# Shaping a minibinder against a bacterial GAF domain

The target is a GAF domain-containing protein from Chitinibacteraceae, possibly just one domain of it: MTEAEWVRLNYAVLGEATAKFRGARFFAALVLCLTRVSGAHYAFVTLRDSGHAAKGYSLAFADGNNTRQPFSYDLATTPCNAVLGGNPVSLPCDVSQAFPAAQGIYSGYCGLPLQDEGGATLGLLAVADDRTLGHVERLEALLRLLVGRTAAELECHIAHRHIQPLAQSR

The starting design is a 77-residue minibinder: SSSRSLAELAMELFELIDNIRNGEEFDADRFKSTTDQLVEKGDVGRDALEIILEQLEDMSDEPSEDTRIAIDILKDA

The predicted pose of the binder on its target:
Amino acid sequence: MTEAEWVRLNYAVLGEATAKFRGARFFAALVLCLTRVSGAHYAFVTLRDSGHAAKGYSLAFADGNNTRQPFSYDLATTPCNAVLGGNPVSLPCDVSQAFPAAQGIYSGYCGLPLQDEGGATLGLLAVADDRTLGHVERLEALLRLLVGRTAAELECHIAHRHIQPLAQSR
Amino acid sequence: SSSRSLAELAMELFELIDNIRNGEEFDADRFKSTTDQLVEKGDVGRDALEIILEQLEDMSDEPSEDTRIAIDILKDA
């Protein structure tokens, strides 16, 4: 099987597995299914924490067959901080040499920025592994097909947080 | 559903091998049944099985008993 065939089949599988979900359920389904098809131990969506440029907010996080509740973490010396600055990171191993926060936590990382139509980075979509992240080029290619819809769902998520029914706000 | 899609079948196999990866119970009968249903999908089903096999073979240098059982099921299909 070619790398292009691998990407197309897994994109189709992910598309179907997530097609019926929106909002928080979309992000949870996406990251869980992404760990499965990629074989990576971690998959997640992160955005900058509101009012705290040094912190990330993991909106969805999968760890094996499980998802975690959303949480905040320090972005200092993480590859996530570089991706939130608009710079893709694709490193199959030794991530901690460039990004010390990865030390003892993960060895491989592949992450892409989630951008609005104007090119502003809203967040990131990433996979990571405590072992070498094999076949990182085809994995990056798969993520590139996913970022469009994921960014659109993230835009909706951000807009929903700023628009509340007037009755509820009282 | 009695007529499961390629994606539903593939995702079930991915889930079952993640159970192996996480040290959880491996349902070999369900793995074999789902593998057989993917074979019934023809060439695209066999392409999906190739992806599953690659993940199993990449999982560790010294595969567990459950990993070996899963690989044997795929190779016999």
């Amino acid at each position: 099987m070619t790398e292009a065939e691998w990407v197309r089949l897994n994109y189709a599988v992910l598309g179907e597995a997530t097609a019926k979900f929106r909002g928080a359920r979309f992000f949870a389904a996406l990251v869980l299914c992404l760990t499965r098809v990629s074989g990576a131990h971690y998959a997640f969506v992160t955005l900058r924490d509101s009012g705290h440029a040094a912190k990330g907010y993991s909106l969805a996080f999968a760890d094996g067959n499980n998802t975690r509740q959303p949480f905040s973490y320090d972005l200092a010396t993480t590859p996530c901080n570089a991706v939130l600055g608009g710079n893709p990171v694709s490193l199959p191993c030794d991530v901690s040499q460039a990004f010390p926060a990865a030390q003892g936590i993960y060895s491989g990382y592949c992450g892409l920025p989630l951008q609005d139509e104007g090119g502003a980075t809203l967040g990131l979509l990433a996979v990571a592994d405590d072992r070498t992240l094999g076949h990182v080029e085809r994995l990056e290619a798969l993520l590139r097909l996913l970022v469009g819809r994921t960014a659109a769902e993230l835009e909706c998520h951000i807009a929903h947080r700023h628009i509340q029914p007037l009755a509820q706000s009282r | 559903s009695s007529s499961r899609s390629l994606a539903e079948l593939a995702m079930e196999l991915f889930e079952l091998i993640d159970n192996i990866r996480n040290g959880e119970e491996f349902d070999a009968d369900r793995f074999k049944s789902t593998t057989d249903q993917l074979v019934e999908k023809g060439d695209v089903g066999r392409d999906a099985l190739e992806i599953i096999l690659e993940q199993l073979e990449d999982m560790s240098d010294e595969p567990s008993e459950d990993t070996r059982i899963a690989i044997d099921i795929l190779k016999d299909a």

The site combines the target's N-terminal M1 and the helix after it (including W6, L9, V13 and E16), a helical stretch around R36 and V37, and a polar rim carrying H41, N65, R131 and R138. The binder meets it mainly with helices 1 and 3. All structures and binding effects here are predictions, and none of these binders has been made or tested. Each mutant is built from, and compared with, the best design so far, called the working design.

## The target's N-terminal region and the N65 loop

What does E50R, a charge reversal in the binder's helix 3, do?

Computed binding goes down sharply. The original glutamate lies against the target's M1 and hydrogen-bonds to its backbone, whereas the arginine mutant cannot be placed reliably on the target. A chain's N-terminus normally carries a positive charge, so it plausibly suits an acidic neighbor better than a basic one. E50 stays.

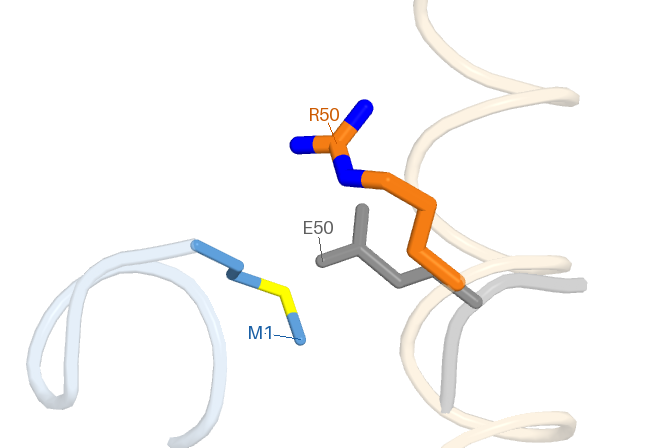
The binder's E50R near target M1, with the old side chain in gray, the new one in orange and the target in blue. The close-ups each come from a single predicted structure, whose polar contacts are dashed; the text follows the consensus of the predictions, so the two can differ.

How does the binder respond to E8A in helix 1?

Predicted affinity increases. Both glutamate and alanine only graze the target's E16, so no new contact accounts for the gain. Removing a negative charge beside another may relieve repulsion, and alanine also favors a helix. E8A enters the working design.

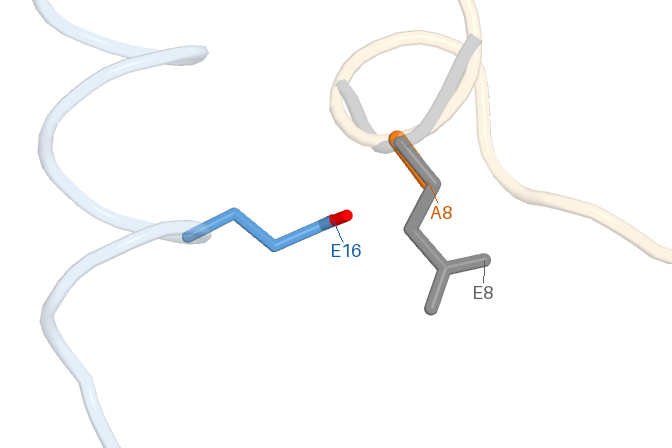
The binder's E8A beside target E16.

What happens when N19D and N22Y are made together in helix 1?

Computed binding holds about level. The binder's N19 had a hydrogen bond to the target's N65, but aspartate keeps no lasting contact. Meanwhile, tyrosine at 22 rests against target G64 and N65, which the asparagine only brushed. Contacts also shuffle at the start of the helix, where the binder's S5 loses its hydrogen bond to target E16. A gain and a loss may be canceling, and the pair is not kept.

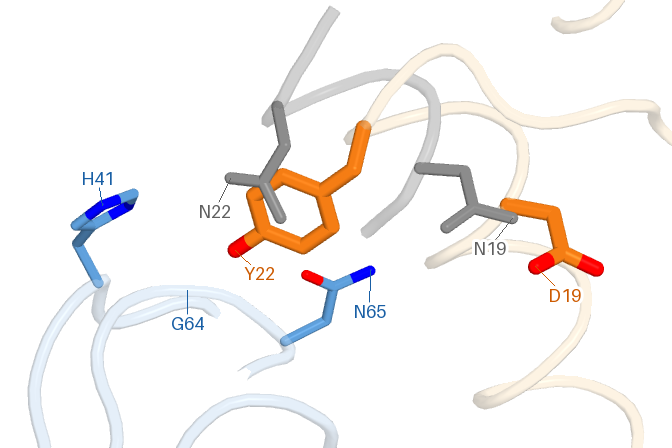
The binder's N22Y and N19D with target H41, G64 and N65.

What is the effect of D47L in helix 3?

Predicted affinity decreases steeply. Leucine keeps the aspartate's contact with the target's M1 and reaches E5 as well, but the binder's E50 loses its hydrogen bond to the M1 backbone. In this setting, the added nonpolar contact may not repay the disturbance at the target's N-terminus. The working design keeps D47.

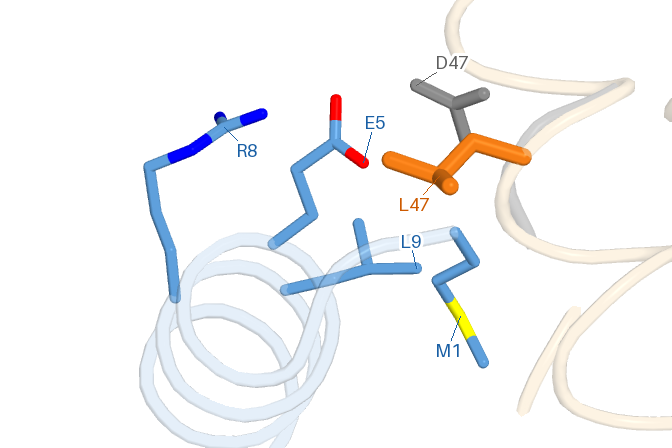
The binder's D47L among target M1, E5, R8 and L9.

## The binder's outer surface and the polar rim

Does D72A, in helix 4, change anything?

Predicted affinity is essentially unchanged. Neither side chain makes sustained contact with the target, which probably explains the indifference. The substitution is left out.

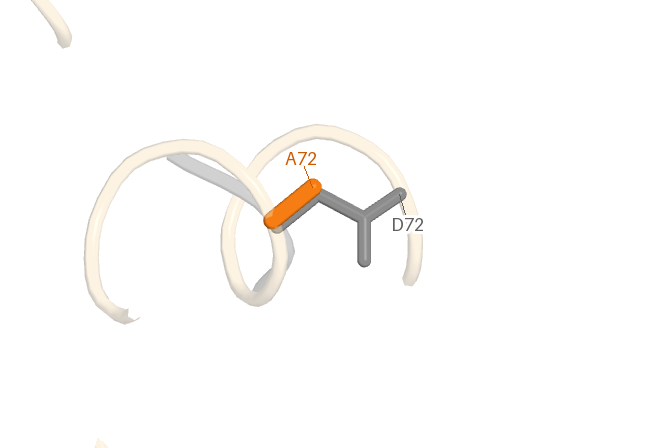
The binder's D72A, with no target residue close enough to be drawn.

How does N19D fare alone?

Computed binding goes down by a wide margin, and the mutant has no dependable bound position. Asparagine can both donate and accept hydrogen bonds with the target's N65. Aspartate can only accept, and it adds a charge to an already acidic helix. The level result of the earlier pair now suggests that Y22 was compensating. N19 is retained.

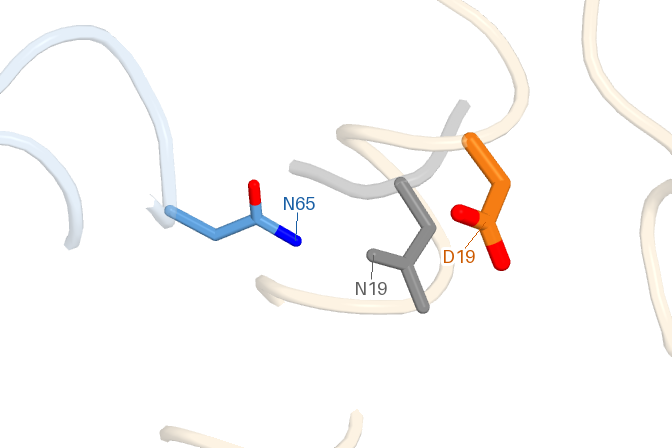
The binder's N19D next to target N65.

What comes of combining E15D in helix 1 with D47L?

There is a large decrease in predicted affinity, with no trustworthy model of the complex. In the working design, the binder's E15 lies along the target's R36 and shares a backbone-mediated hydrogen bond with N65, while D47 touches M1. The shorter aspartate might reach R36 less well, but D47L is already costly alone, so the effect of E15D cannot be separated. Neither is adopted.

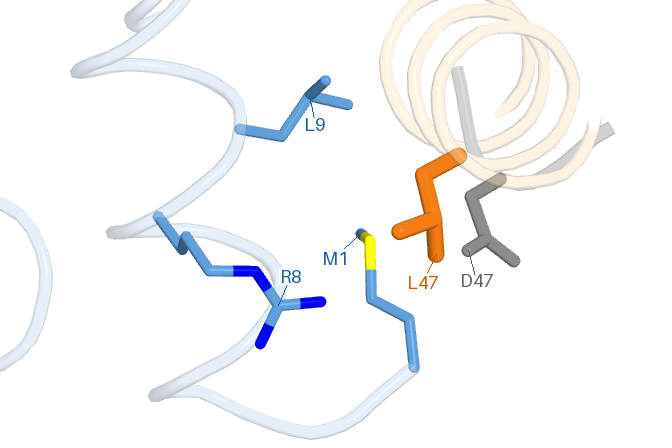
The binder's D47L, from the mutant that also carries E15D, with target M1, R8 and L9.

Where does M59I, in helix 3, take the design?

It takes computed binding a long way down. With methionine, this position has a backbone-mediated hydrogen bond to the target's R131, while isoleucine leaves only a glancing contact. Isoleucine branches close to the main chain and may upset the local geometry that the bond requires. M59 remains.

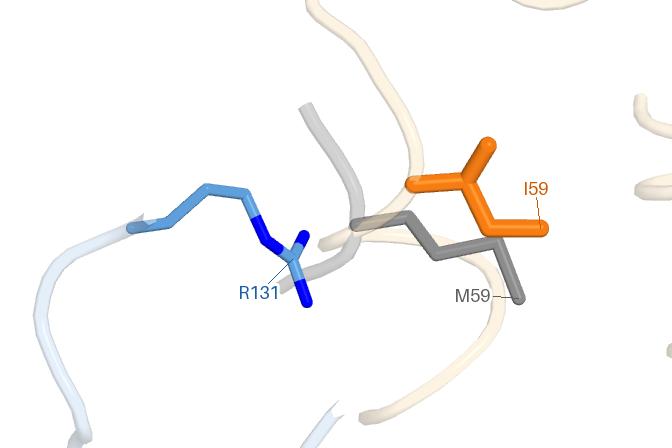
The binder's M59I beside target R131.

What if N19D is paired with D36R, in the binder's helix 2?

Predicted affinity again decreases greatly, and no convincing binding arrangement emerges. The binder's D36 has no regular contact with the target, whereas N19 supplies the hydrogen bond to target N65. Since N19D alone gives a similar result, this shows only that D36R does not rescue it. The working design stands.

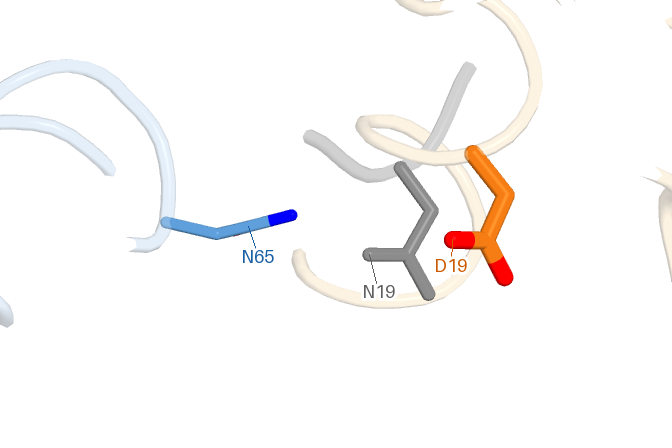
The binder's N19D, from the mutant that also carries D36R, with target N65.

What do N22Y and D47L do together?

Computed binding goes up. Tyrosine turns the asparagine's faint contacts into close ones with the target's H41, G64 and N65, and leucine touches M1 and E5. The binder's E15 gains a salt bridge to target R36, although the hydrogen bonds from E15 and N19 to N65, and from E50 to M1, all disappear. Those bonds are evidently dispensable in this setting.

D47L alone is harmful on the same background, so adding Y22 makes the difference, probably because its broad ring covers the loop surface that asparagine hardly reaches. N22Y is never tried singly, so whether leucine now helps or is merely tolerated is unknown. Both are carried forward.

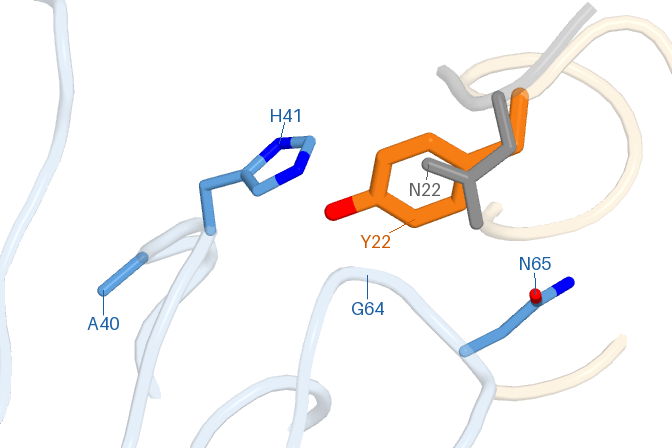
The binder's N22Y, from the mutant that also carries D47L, with target A40, H41, G64 and N65.

## Around M1, R36 and the target's first helix

How does E50Q in helix 3 affect this working design?

Predicted affinity decreases markedly. Glutamate by now only skims the target's M1, as does glutamine, so the contacts do not explain the drop. Both E50Q and E50R remove a negative charge, which suggests that the charge matters here even without a steady hydrogen bond. E50 is kept.

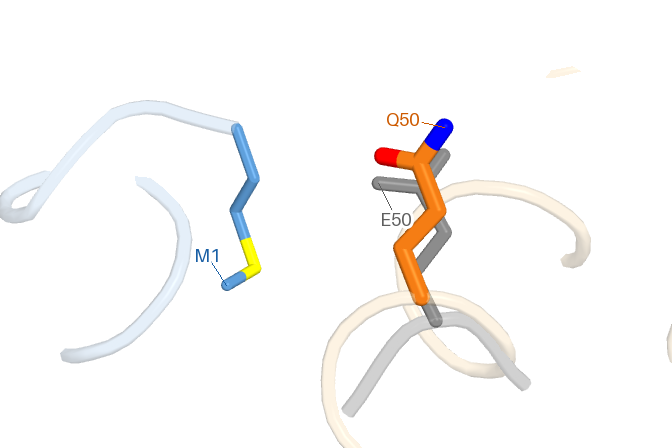
The binder's E50Q near target M1.

What follows from D18A in helix 1?

Computed binding goes up. Aspartate had only slight contact with the target's R36 and N65, and alanine just brushes N65, but the binder's neighboring N19 regains its hydrogen bond to N65. A small, helix-favoring residue may let this segment settle better against the loop. D18A joins the working design.

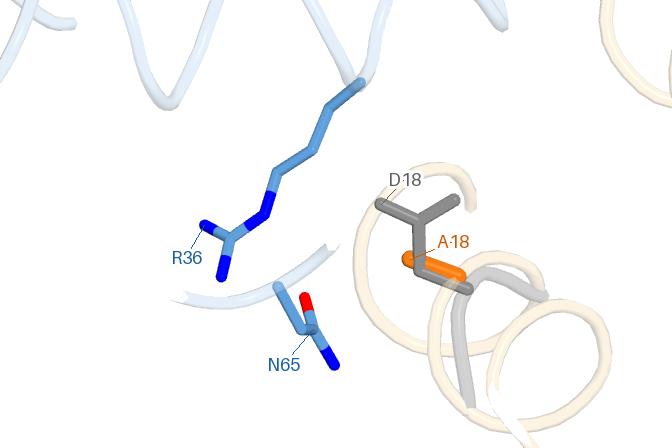
The binder's D18A with target R36 and N65.

What is the result of A10Q in helix 1 together with V44E in helix 3?

Predicted affinity increases. The binder's A10 and V44 were only just within reach of target V13 and L9, respectively. Glutamine now lies against V13 and hydrogen-bonds to the target's N10, while glutamate forms a salt bridge with the target's R8. Nearby, the binder's A7 gains contact with A12, and A8 with E16. Both longer side chains find complementary polar partners, but neither is tried alone, so the credit belongs to the pair. Both are kept.

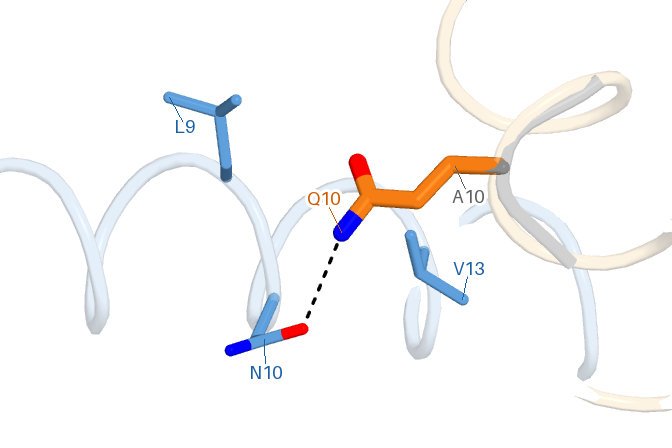
The binder's A10Q, from the mutant that also carries V44E, with target L9, N10 and V13.

## The target's backbone at R36 and the neighboring loops

How does Q55L in helix 3 turn out?

Computed binding scarcely moves. Glutamine hydrogen-bonds to the backbone of the target's R36 and V37, which leucine cannot do, and the replacement only lightly touches R36 and G39. The binder's A7 also loses contact with target V13. The contacts do not explain why these losses cost so little, though hydrogen bonds can add little net strength when they replace bonds to water. Q55 stays.

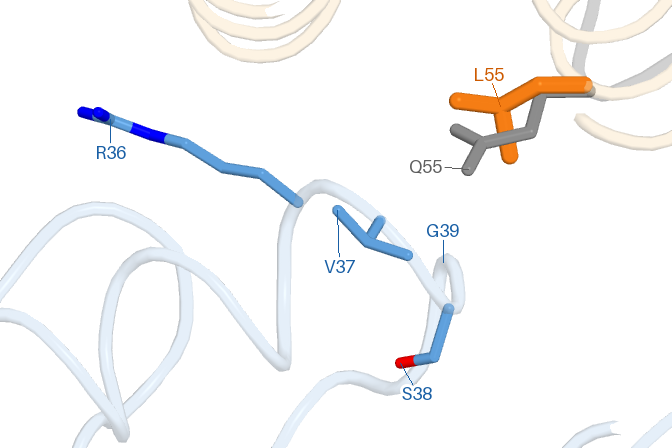
The binder's Q55L with target R36, V37, S38 and G39.

What does E24K, in the loop after helix 1, do?

Predicted affinity stays about the same. The glutamate's hydrogen bond to the target's N65 gives way to a marginal lysine contact. The binder's N19 also loses its bond to N65 and A8 eases off E16, while A18 gains contact with R36. This edge of the interface seems to tolerate either charge, and E24K is not adopted.

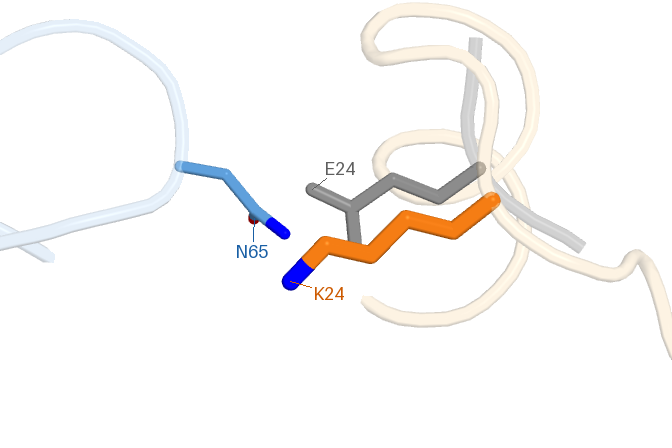
The binder's E24K beside target N65.

And E24Q, at the same position?

There is no appreciable change in computed binding. Glutamine preserves the hydrogen bond to the target's N65, while the binder's A7 loses contact with V13. Acidic, basic and neutral side chains all perform similarly, suggesting that neither this charge nor this bond matters much. E24 remains.

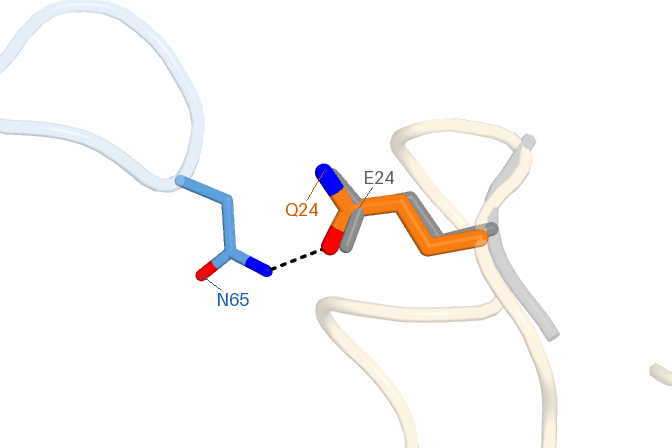
The binder's E24Q beside target N65.

What happens with A7L and R21Y, both in helix 1?

Computed binding goes far down, and the complex can no longer be modelled with confidence. In the working design, the binder's A7 nestles against target A12, V13 and E16, while R21 touches G39 and sits near the like-charged R131. Leucine may crowd a snug space, or tyrosine may fit poorly despite removing the like-charge pairing. Either or both could be responsible, and neither is kept.

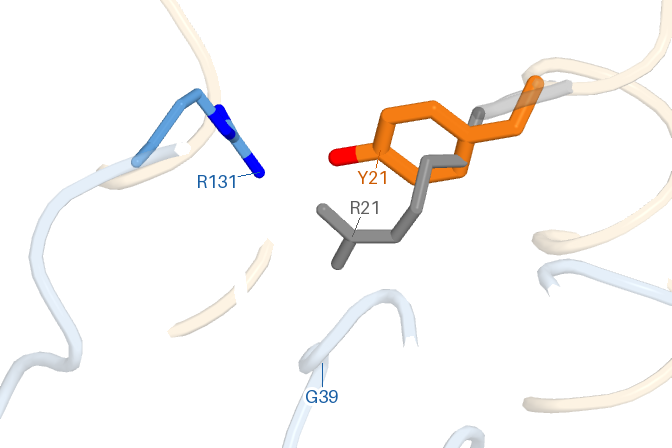
The binder's R21Y with target G39 and R131, from the mutant that also carries A7L, laid onto the earlier design's pose.

## What this target wants from a binder

The best design carries E8A, A10Q, D18A, N22Y, V44E and D47L. Its predicted affinity is far above that of the start, and its interface is modelled with confidence: SSSRSLAALQMELFELIANIRYGEEFDADRFKSTTDQLVEKGDEGRLALEIILEQLEDMSDEPSEDTRIAIDILKDA

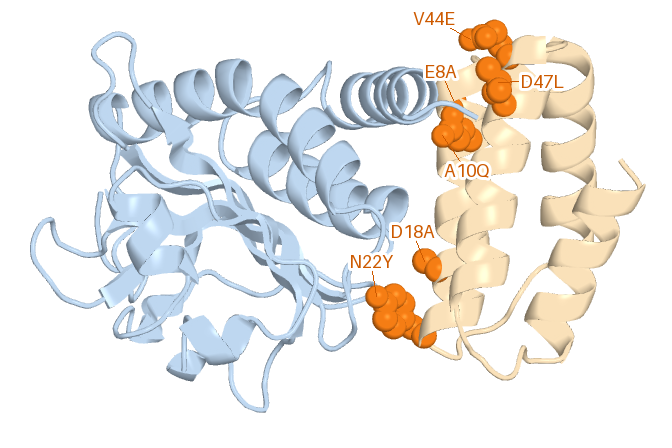
The whole final complex, with the target in pale blue, the binder in pale orange and the side chains that differ from the start as orange spheres.

The predictions favor a largely nonpolar center with matched polar partners around it. In the final model, the binder's A7 and M11 cover target V13, F14 lies on R36 and V37, and I51 meets M1, W6 and L9. E15 and E54 form salt bridges to target R36 and R138. None of these positions is varied alone, so their importance is inferred from the structure.

The mutants favor alanine over an acid at binder positions 8 and 18, tyrosine at 22 against the H41 and N65 region, and the pair of Q10 and E44 facing target N10 and R8. They also favor keeping glutamate at 50, asparagine at 19 and methionine at 59. Positions 24, 55 and 72 tolerate the substitutions tried.

The predictions argue against removing the negative charge at 50, placing isoleucine at 59, and making A7L and R21Y together. Aspartate at 19 and leucine at 47 are each costly in the mutants that lack Y22, so a substitution has to be judged in the context of the rest of the interface.